The target is a DUF721 domain-containing protein from Omnitrophica bacterium.

Target sequence: MPDSFKESLHNLLQKLEKQKSQWERILNAWNRIGEKFKDYAHPALFRKGVLVIDVDDSNWLYFLNLKKKELLEELNKILTFPEIKEIRLRVR

Starting binder: DDDDDVEDLPELFEELKRMIKKSKDPEKFKDKLEEFREAVANGDYDKLEEILEEILEAVEDDD

Predicted starting complex, target first:
Amino acid sequence: MPDSFKESLHNLLQKLEKQKSQWERILNAWNRIGEKFKDYAHPALFRKGVLVIDVDDSNWLYFLNLKKKELLEELNKILTFPEIKEIRLRVR
Amino acid sequence: DDDDDVEDLPELFEELKRMIKKSKDPEKFKDKLEEFREAVANGDYDKLEEILEEILEAVEDDD
């Protein structure tokens, strides 16, 4: 029964709940440090250690690229898990 | 193992897709698989959970 469809569904639900919990932790950490840029930068998704942040325009993109390493370090200090390995910025 | 490497929603979709393709009746959940794909694109965790629970309930009802 370890490869049954039902058991696989239960495992998939557990993985989904883990990913949901990770996303919520990242959003909470962002809210704790994000006051100064929350109007122009928005976390969009997190996958494979990469946090993608949508930025309102290229001026804010340039500004955040200058701060990207500092931002990564601040978020990871708040987070016990997951570890953010990279921040990727995109204009949306 | 696979469990340590599944860190994002597109990988969950591919896993569900493989499970359904290998199941006894792949067409039974084709519509729900498509709904799951759309929810992954939207990042809608609540909808994703709902879809998986609906599939699980349908499988349990068949038993």

Every structure and outcome here comes from a model's predictions, and none is measured in an experiment.

Round 1 tests p.Leu52Val on the starting binder, the initial baseline. Leu52, in the binder's third helix, rests against target Leu12 and Leu13. What does a smaller side chain do here?

Prediction: By the model, binding is about as likely as before, and the baseline stays. Val52 keeps both leucines and adds target Leu9, so this greasy patch seems to tolerate a smaller hydrophobic residue.

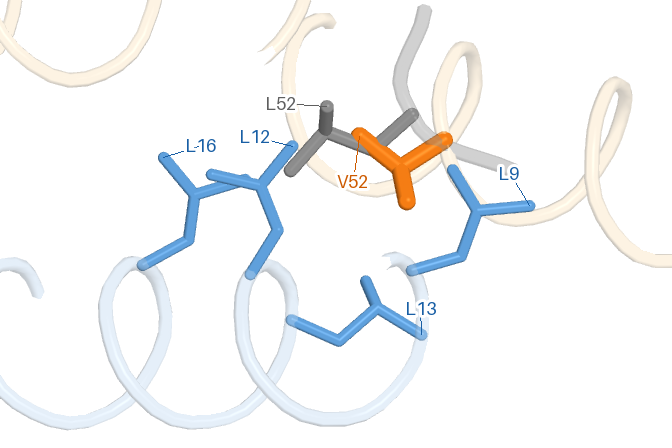
The swap p.Leu52Val beside target Leu9, Leu12, Leu13 and Leu16, with the old side chain gray, the new one orange and the target's residues blue. Here and below, any dashes link polar atoms that lie close in one sampled model; a bond that most other predictions lack is treated as absent in the text.

Round 2 combines p.Asp8Glu + p.Leu12Phe + p.Glu49Ser + p.Leu52Phe. Binder Asp8 touches target Arg47, and the binder's first-helix Leu12 meets target Leu12, Lys15 and Leu16. Glu49 lies on target Leu16 and forms a salt bridge to Lys20, while Leu52 sits on the leucine patch. How does the set fare?

Prediction: The variant is less likely to bind and is dropped. Both phenylalanines reach additional target residues, but Glu8 loses Arg47 and Ser49 only grazes the surface. The rings may crowd the interface, though no swap is isolated.

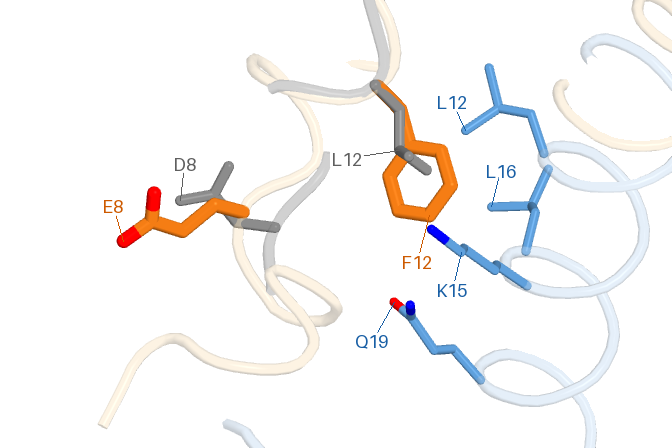
The swaps p.Leu12Phe + p.Asp8Glu, overlaid on the old binder, near target Leu12, Lys15, Leu16 and Gln19.

Round 3 tries p.Ser23Gln in a binder loop that touches target Phe5. Does a longer polar side chain matter?

Prediction: The model sees no real difference, so the baseline holds. Gln23 meets the same Phe5, apparently adding little.

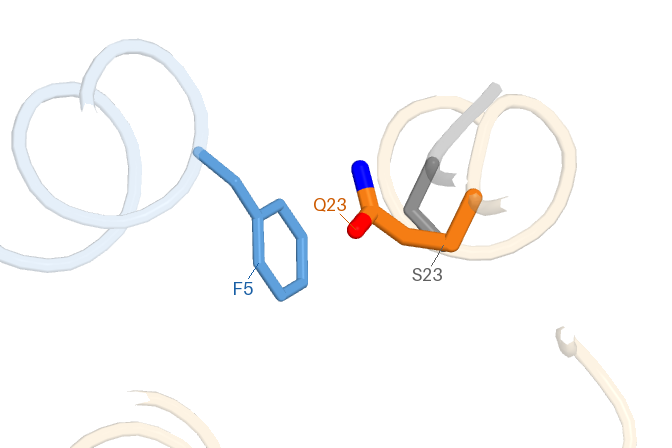
The swap p.Ser23Gln beside target Phe5.

Round 4 brings p.Val6Met + p.Asp46Ser + p.Glu49Asp + p.Asp63Ser. Binder Val6 just brushes target Gln19, Asp46 and Glu49 pair with target Lys20, and Asp63 pairs with target Lys6. What follows from changing them together?

Prediction: Binding is neither more nor less likely, and the baseline stands. Met6, Ser46 and Ser63 make no lasting contact, and Asp49 is left near the like-charged target Glu17. The lost salt bridges seem dispensable, perhaps because water competes for exposed charges.

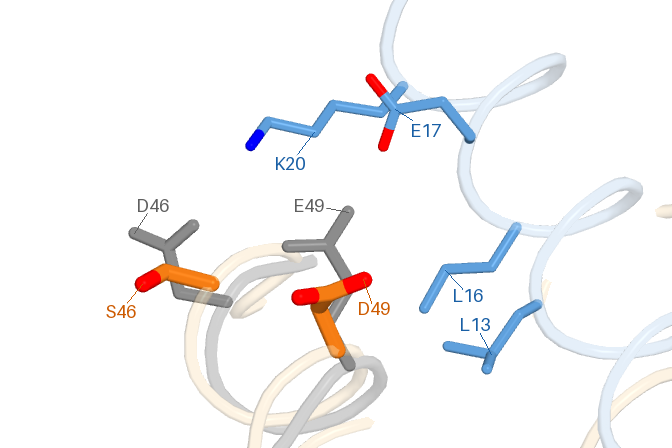
The swaps p.Glu49Asp + p.Asp46Ser near target Leu13, Leu16, Glu17 and Lys20.

Round 5 is p.Gly43Phe, in the loop before the binder's third helix, where glycine makes no lasting contact. What happens when a ring goes there?

Prediction: The model finds this design more likely to bind, and it becomes the baseline. Phe43 settles on Leu45 in a target strand, and binder Glu7 gains a backbone hydrogen bond to target Gln19. Covering an unused hydrophobic surface probably helps.

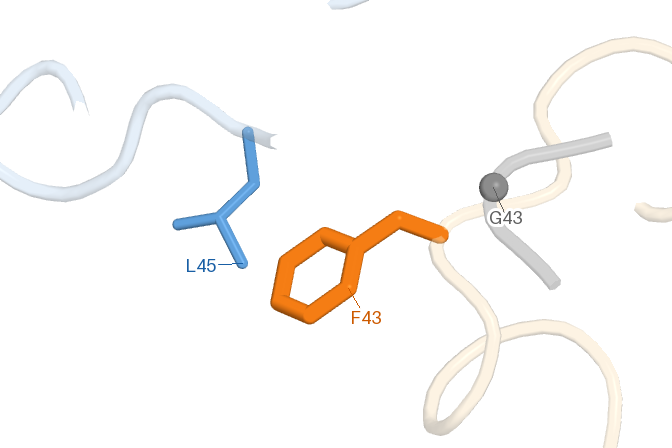
The swap p.Gly43Phe beside target Leu45.

Round 6 joins p.Leu12Phe + p.Ser23Thr + p.Glu49Ser + p.Glu60Leu. Binder Leu12 and Glu49 flank target Leu16, Ser23 touches target Phe5, and Glu60 leans on target Lys6. Where does this combination land?

Prediction: It is far less likely to bind and is discarded. The model cannot place it reliably, leaving no contacts to explain why. Phe12 and Ser49 also appear in round 2, which makes them suspects without separating their effects.

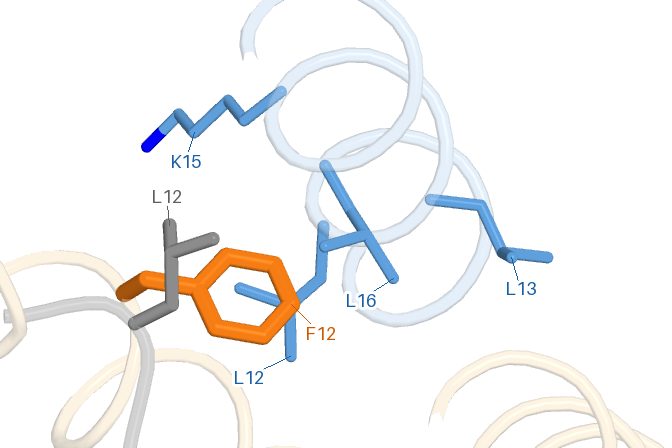
The swap p.Leu12Phe, laid onto the earlier pose, near target Leu12, Leu13, Lys15 and Leu16.

Round 7 tests p.Asp5Tyr + p.Glu49Arg + p.Ile55Leu + p.Val59Ile. Binder Asp5 pairs with target Lys18, and Glu49 lies between target Lys20 and Glu17. In the third helix, Ile55 touches target Phe5 and Leu9, and Val59 touches Phe5 and Lys6. What does the model make of these?

Prediction: Binding becomes less likely, so the baseline remains. Arg49 pairs with Glu17 but now faces the positive Lys20, trading one repulsion for another. Tyr5 loses Lys18, Leu55 loses Phe5 and Ile59 loses Lys6; any of these might contribute.

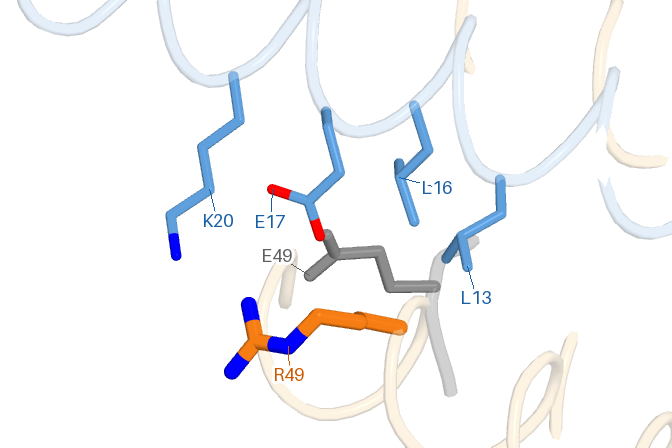
The swap p.Glu49Arg near target Leu13, Leu16, Glu17 and Lys20.

Round 8 makes the swap p.Glu15Asp. In the binder's first helix, Glu15 touches target Leu12 and pairs with Lys15. Does the acid's length matter?

Prediction: The likelihood of binding hardly moves, and the baseline is unchanged. Asp15 still touches Leu12 but loses the salt bridge, again suggesting a dispensable charge pair.

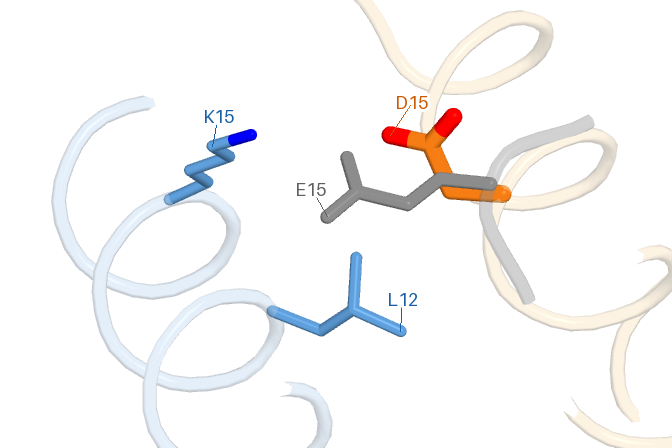
The swap p.Glu15Asp beside target Leu12 and Lys15.

Round 9 lengthens an acid with p.Asp46Glu, where the binder's third helix pairs with target Lys20. What does the extra reach do?

Prediction: This variant is about as likely to bind as the baseline, which stays. Glu46 keeps the salt bridge but approaches the negative target Glu24, so the reach seems to offer no advantage.

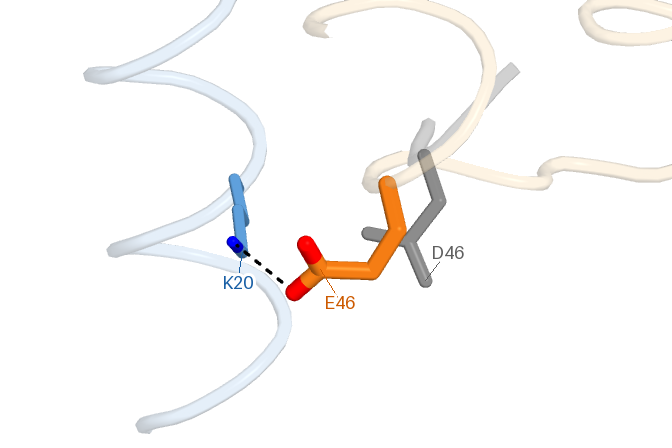
The swap p.Asp46Glu beside target Lys20.

Round 10 takes p.Leu52Phe alone, at the binder position facing target Leu12 and Leu13. How does a ring compare with leucine?

Prediction: By the model, binding is far less likely, and the swap is rejected. No reliable arrangement of the complex emerges. Since valine is tolerated, the ring is probably too bulky, and it may also have hurt in round 2.

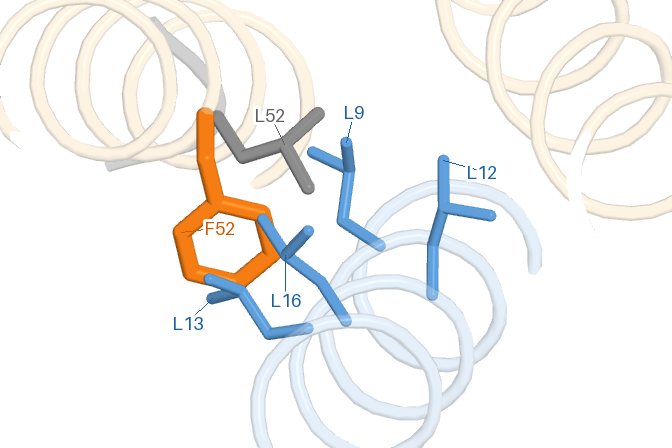
The swap p.Leu52Phe, laid onto the earlier pose, near target Leu9, Leu12, Leu13 and Leu16.

Round 11 removes a hydroxyl with p.Tyr45Phe. This third-helix ring lies against target Leu16, Gln19, Lys20 and Trp23. Does so small a change register?

Prediction: The design is more likely to bind and takes over as the baseline. Phe45 keeps those partners, while binder Phe43 now also reaches target Trp23 and Phe46. Losing the polar hydroxyl may let the hydrophobic groups settle together.

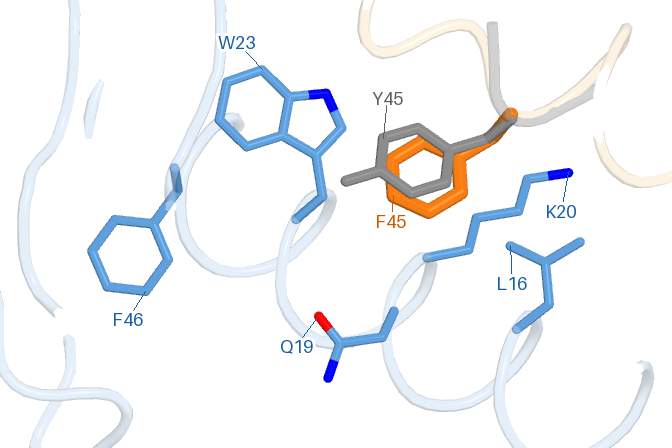
The swap p.Tyr45Phe near target Leu16, Gln19, Lys20, Trp23 and Phe46.

Round 12 tries p.Pro10Glu in the binder's first helix, where proline touches target Arg47. What does an acid do opposite this arginine?

Prediction: The model rates binding about equally likely, and the baseline holds. Glu10 forms a salt bridge to Arg47 while binder Asp8 loses its own, so one pairing seems simply to replace another.

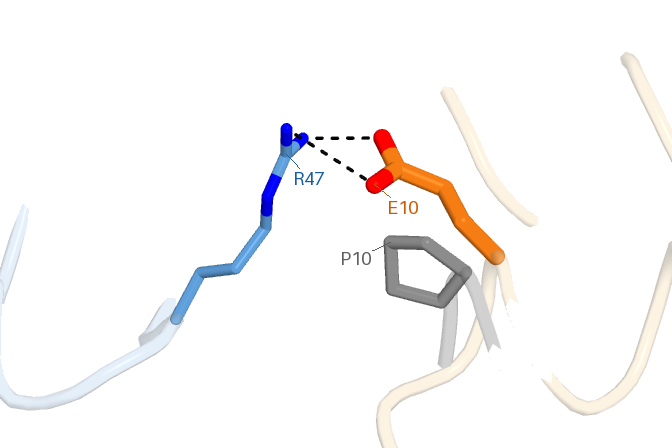
The swap p.Pro10Glu beside target Arg47.

Round 13 alters the third helix with p.Phe45Leu + p.Glu49Leu + p.Leu52Glu + p.Glu53Ile. Binder Phe45 covers the target from Leu16 to Trp23, Glu49 meets Leu16 and Lys20, Leu52 meets Leu12 and Leu13, and Glu53 grazes Leu13. How does the new pattern fare?

Prediction: Binding is far less likely, and the set is abandoned. The binder sits differently: Leu45 shifts to target Leu13, Leu16 and Glu17, Leu49 to Leu13 and Glu52 to Leu9, while Ile53 finds no steady partner. Putting a charge among leucines and removing the ring are plausible causes, though neither is tested alone.

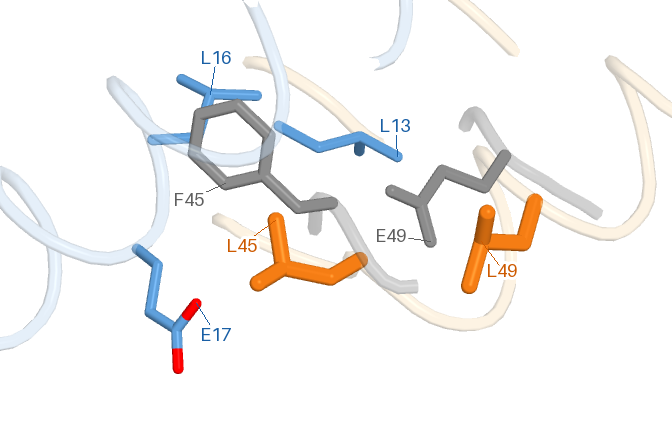
The swaps p.Phe45Leu + p.Glu49Leu, overlaid on the old binder, near target Leu13, Leu16 and Glu17.

Round 14 is p.Leu56Ile, at a third-helix position touching target Lys6, Leu9 and His10. Does the branch point matter?

Prediction: The chance of binding is essentially level, so the baseline stays. Ile56 keeps Leu9 and His10 but loses Lys6. Binder Leu52 gains target Leu16 as Ile55 loses Phe5, which looks like an even exchange.

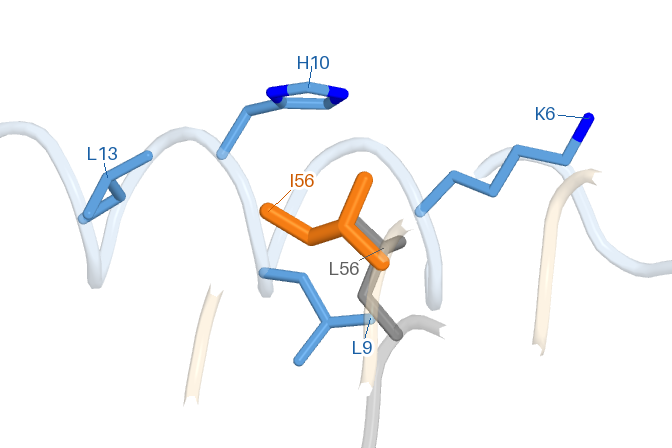
The swap p.Leu56Ile near target Lys6, Leu9, His10 and Leu13.

Round 15 tests p.Glu7Val in the binder's opening loop. Glu7 touches target Lys15 and makes a backbone hydrogen bond to Gln19. What does a hydrophobic residue do here?

Prediction: It leaves binding about as likely, and the baseline continues. Val7 lies on target Gln19 and Phe46, while binder Val6 and Asp8 take up backbone bonds to Gln19. The loop appears able to rearrange at little cost.

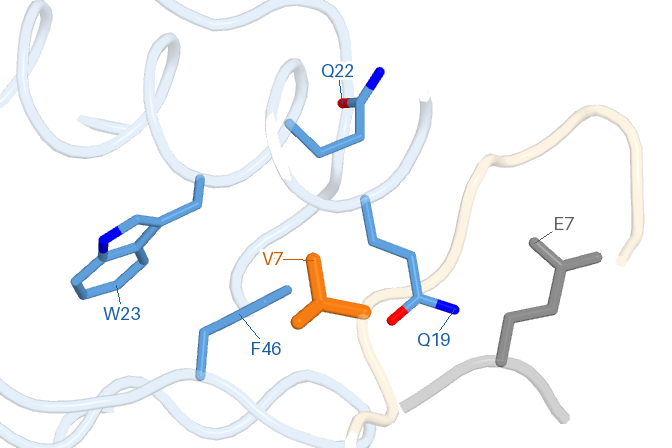
The swap p.Glu7Val, overlaid on the old binder, near target Gln19, Gln22, Trp23 and Phe46.

Round 16 combines p.Val6Asp + p.Ser23Gln + p.Phe43Asn + p.Glu60Tyr. Binder Val6 has no steady partner, Ser23 touches target Phe5, Phe43 lies on target Trp23, Leu45 and Phe46, and Glu60 meets target Lys6. What is the net effect?

Prediction: The model judges this design more likely to bind, making it the baseline. Asp6 pairs with target Lys18, hydrogen bonds to Gln22 and makes a backbone bond with Lys48. Asn43 keeps target Leu45 and hydrogen bonds to Arg47 and the Ala44 backbone. Tyr60 keeps target Lys6 and bonds to His10, while Gln23, neutral alone in round 3, stays on Phe5. The new polar contacts probably help, but no single swap can claim the credit.

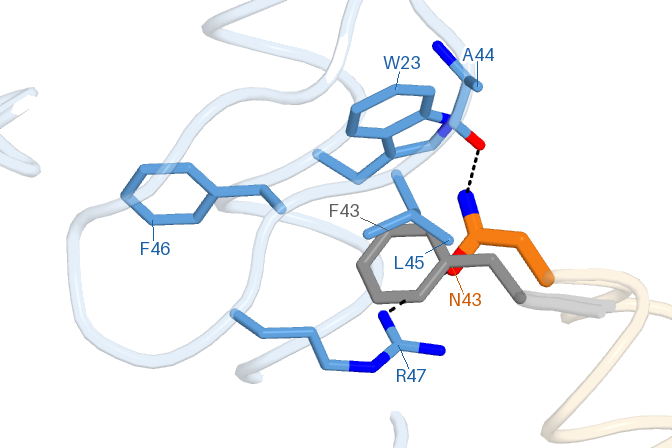
The swap p.Phe43Asn near target Trp23, Ala44, Leu45, Phe46 and Arg47.

That design is the best overall and, by the model, far more likely to bind than the start. Relative to the starting binder, it carries p.Val6Asp + p.Ser23Gln + p.Gly43Asn + p.Tyr45Phe + p.Glu60Tyr.

Final binder: DDDDDDEDLPELFEELKRMIKKQKDPEKFKDKLEEFREAVANNDFDKLEEILEEILEAVYDDD

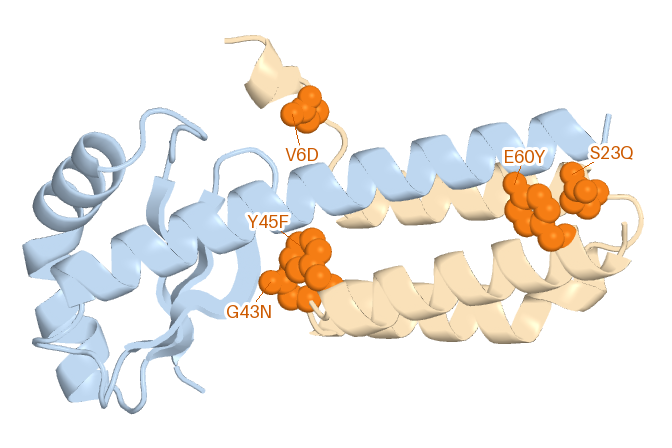
The whole final complex, with the target pale blue, the binder pale orange and side chains that differ from the start as orange spheres.

What, then, does this target want? The predictions favor hydrophobic side chains along its helical face of Phe5, Leu9, Leu12, Leu13 and Leu16, supplied by binder Leu12, Leu16, Met19, Leu48, Leu52, Ile55, Leu56 and Val59. Position 52 suits leucine or valine, and position 45 prefers phenylalanine to tyrosine beside target Trp23.

Around that core, the predictions favor a residue at binder 43 that reaches target Leu45: phenylalanine, or asparagine as part of a set with Asp6 and Tyr60, which bond to target Lys18 and His10. Adjusting the salt bridges at binder 10, 15, 46 and 63 offers little. Avoid phenylalanine at 52, and be wary of a charge there or a ring at 12, although those last two are tested only alongside other swaps.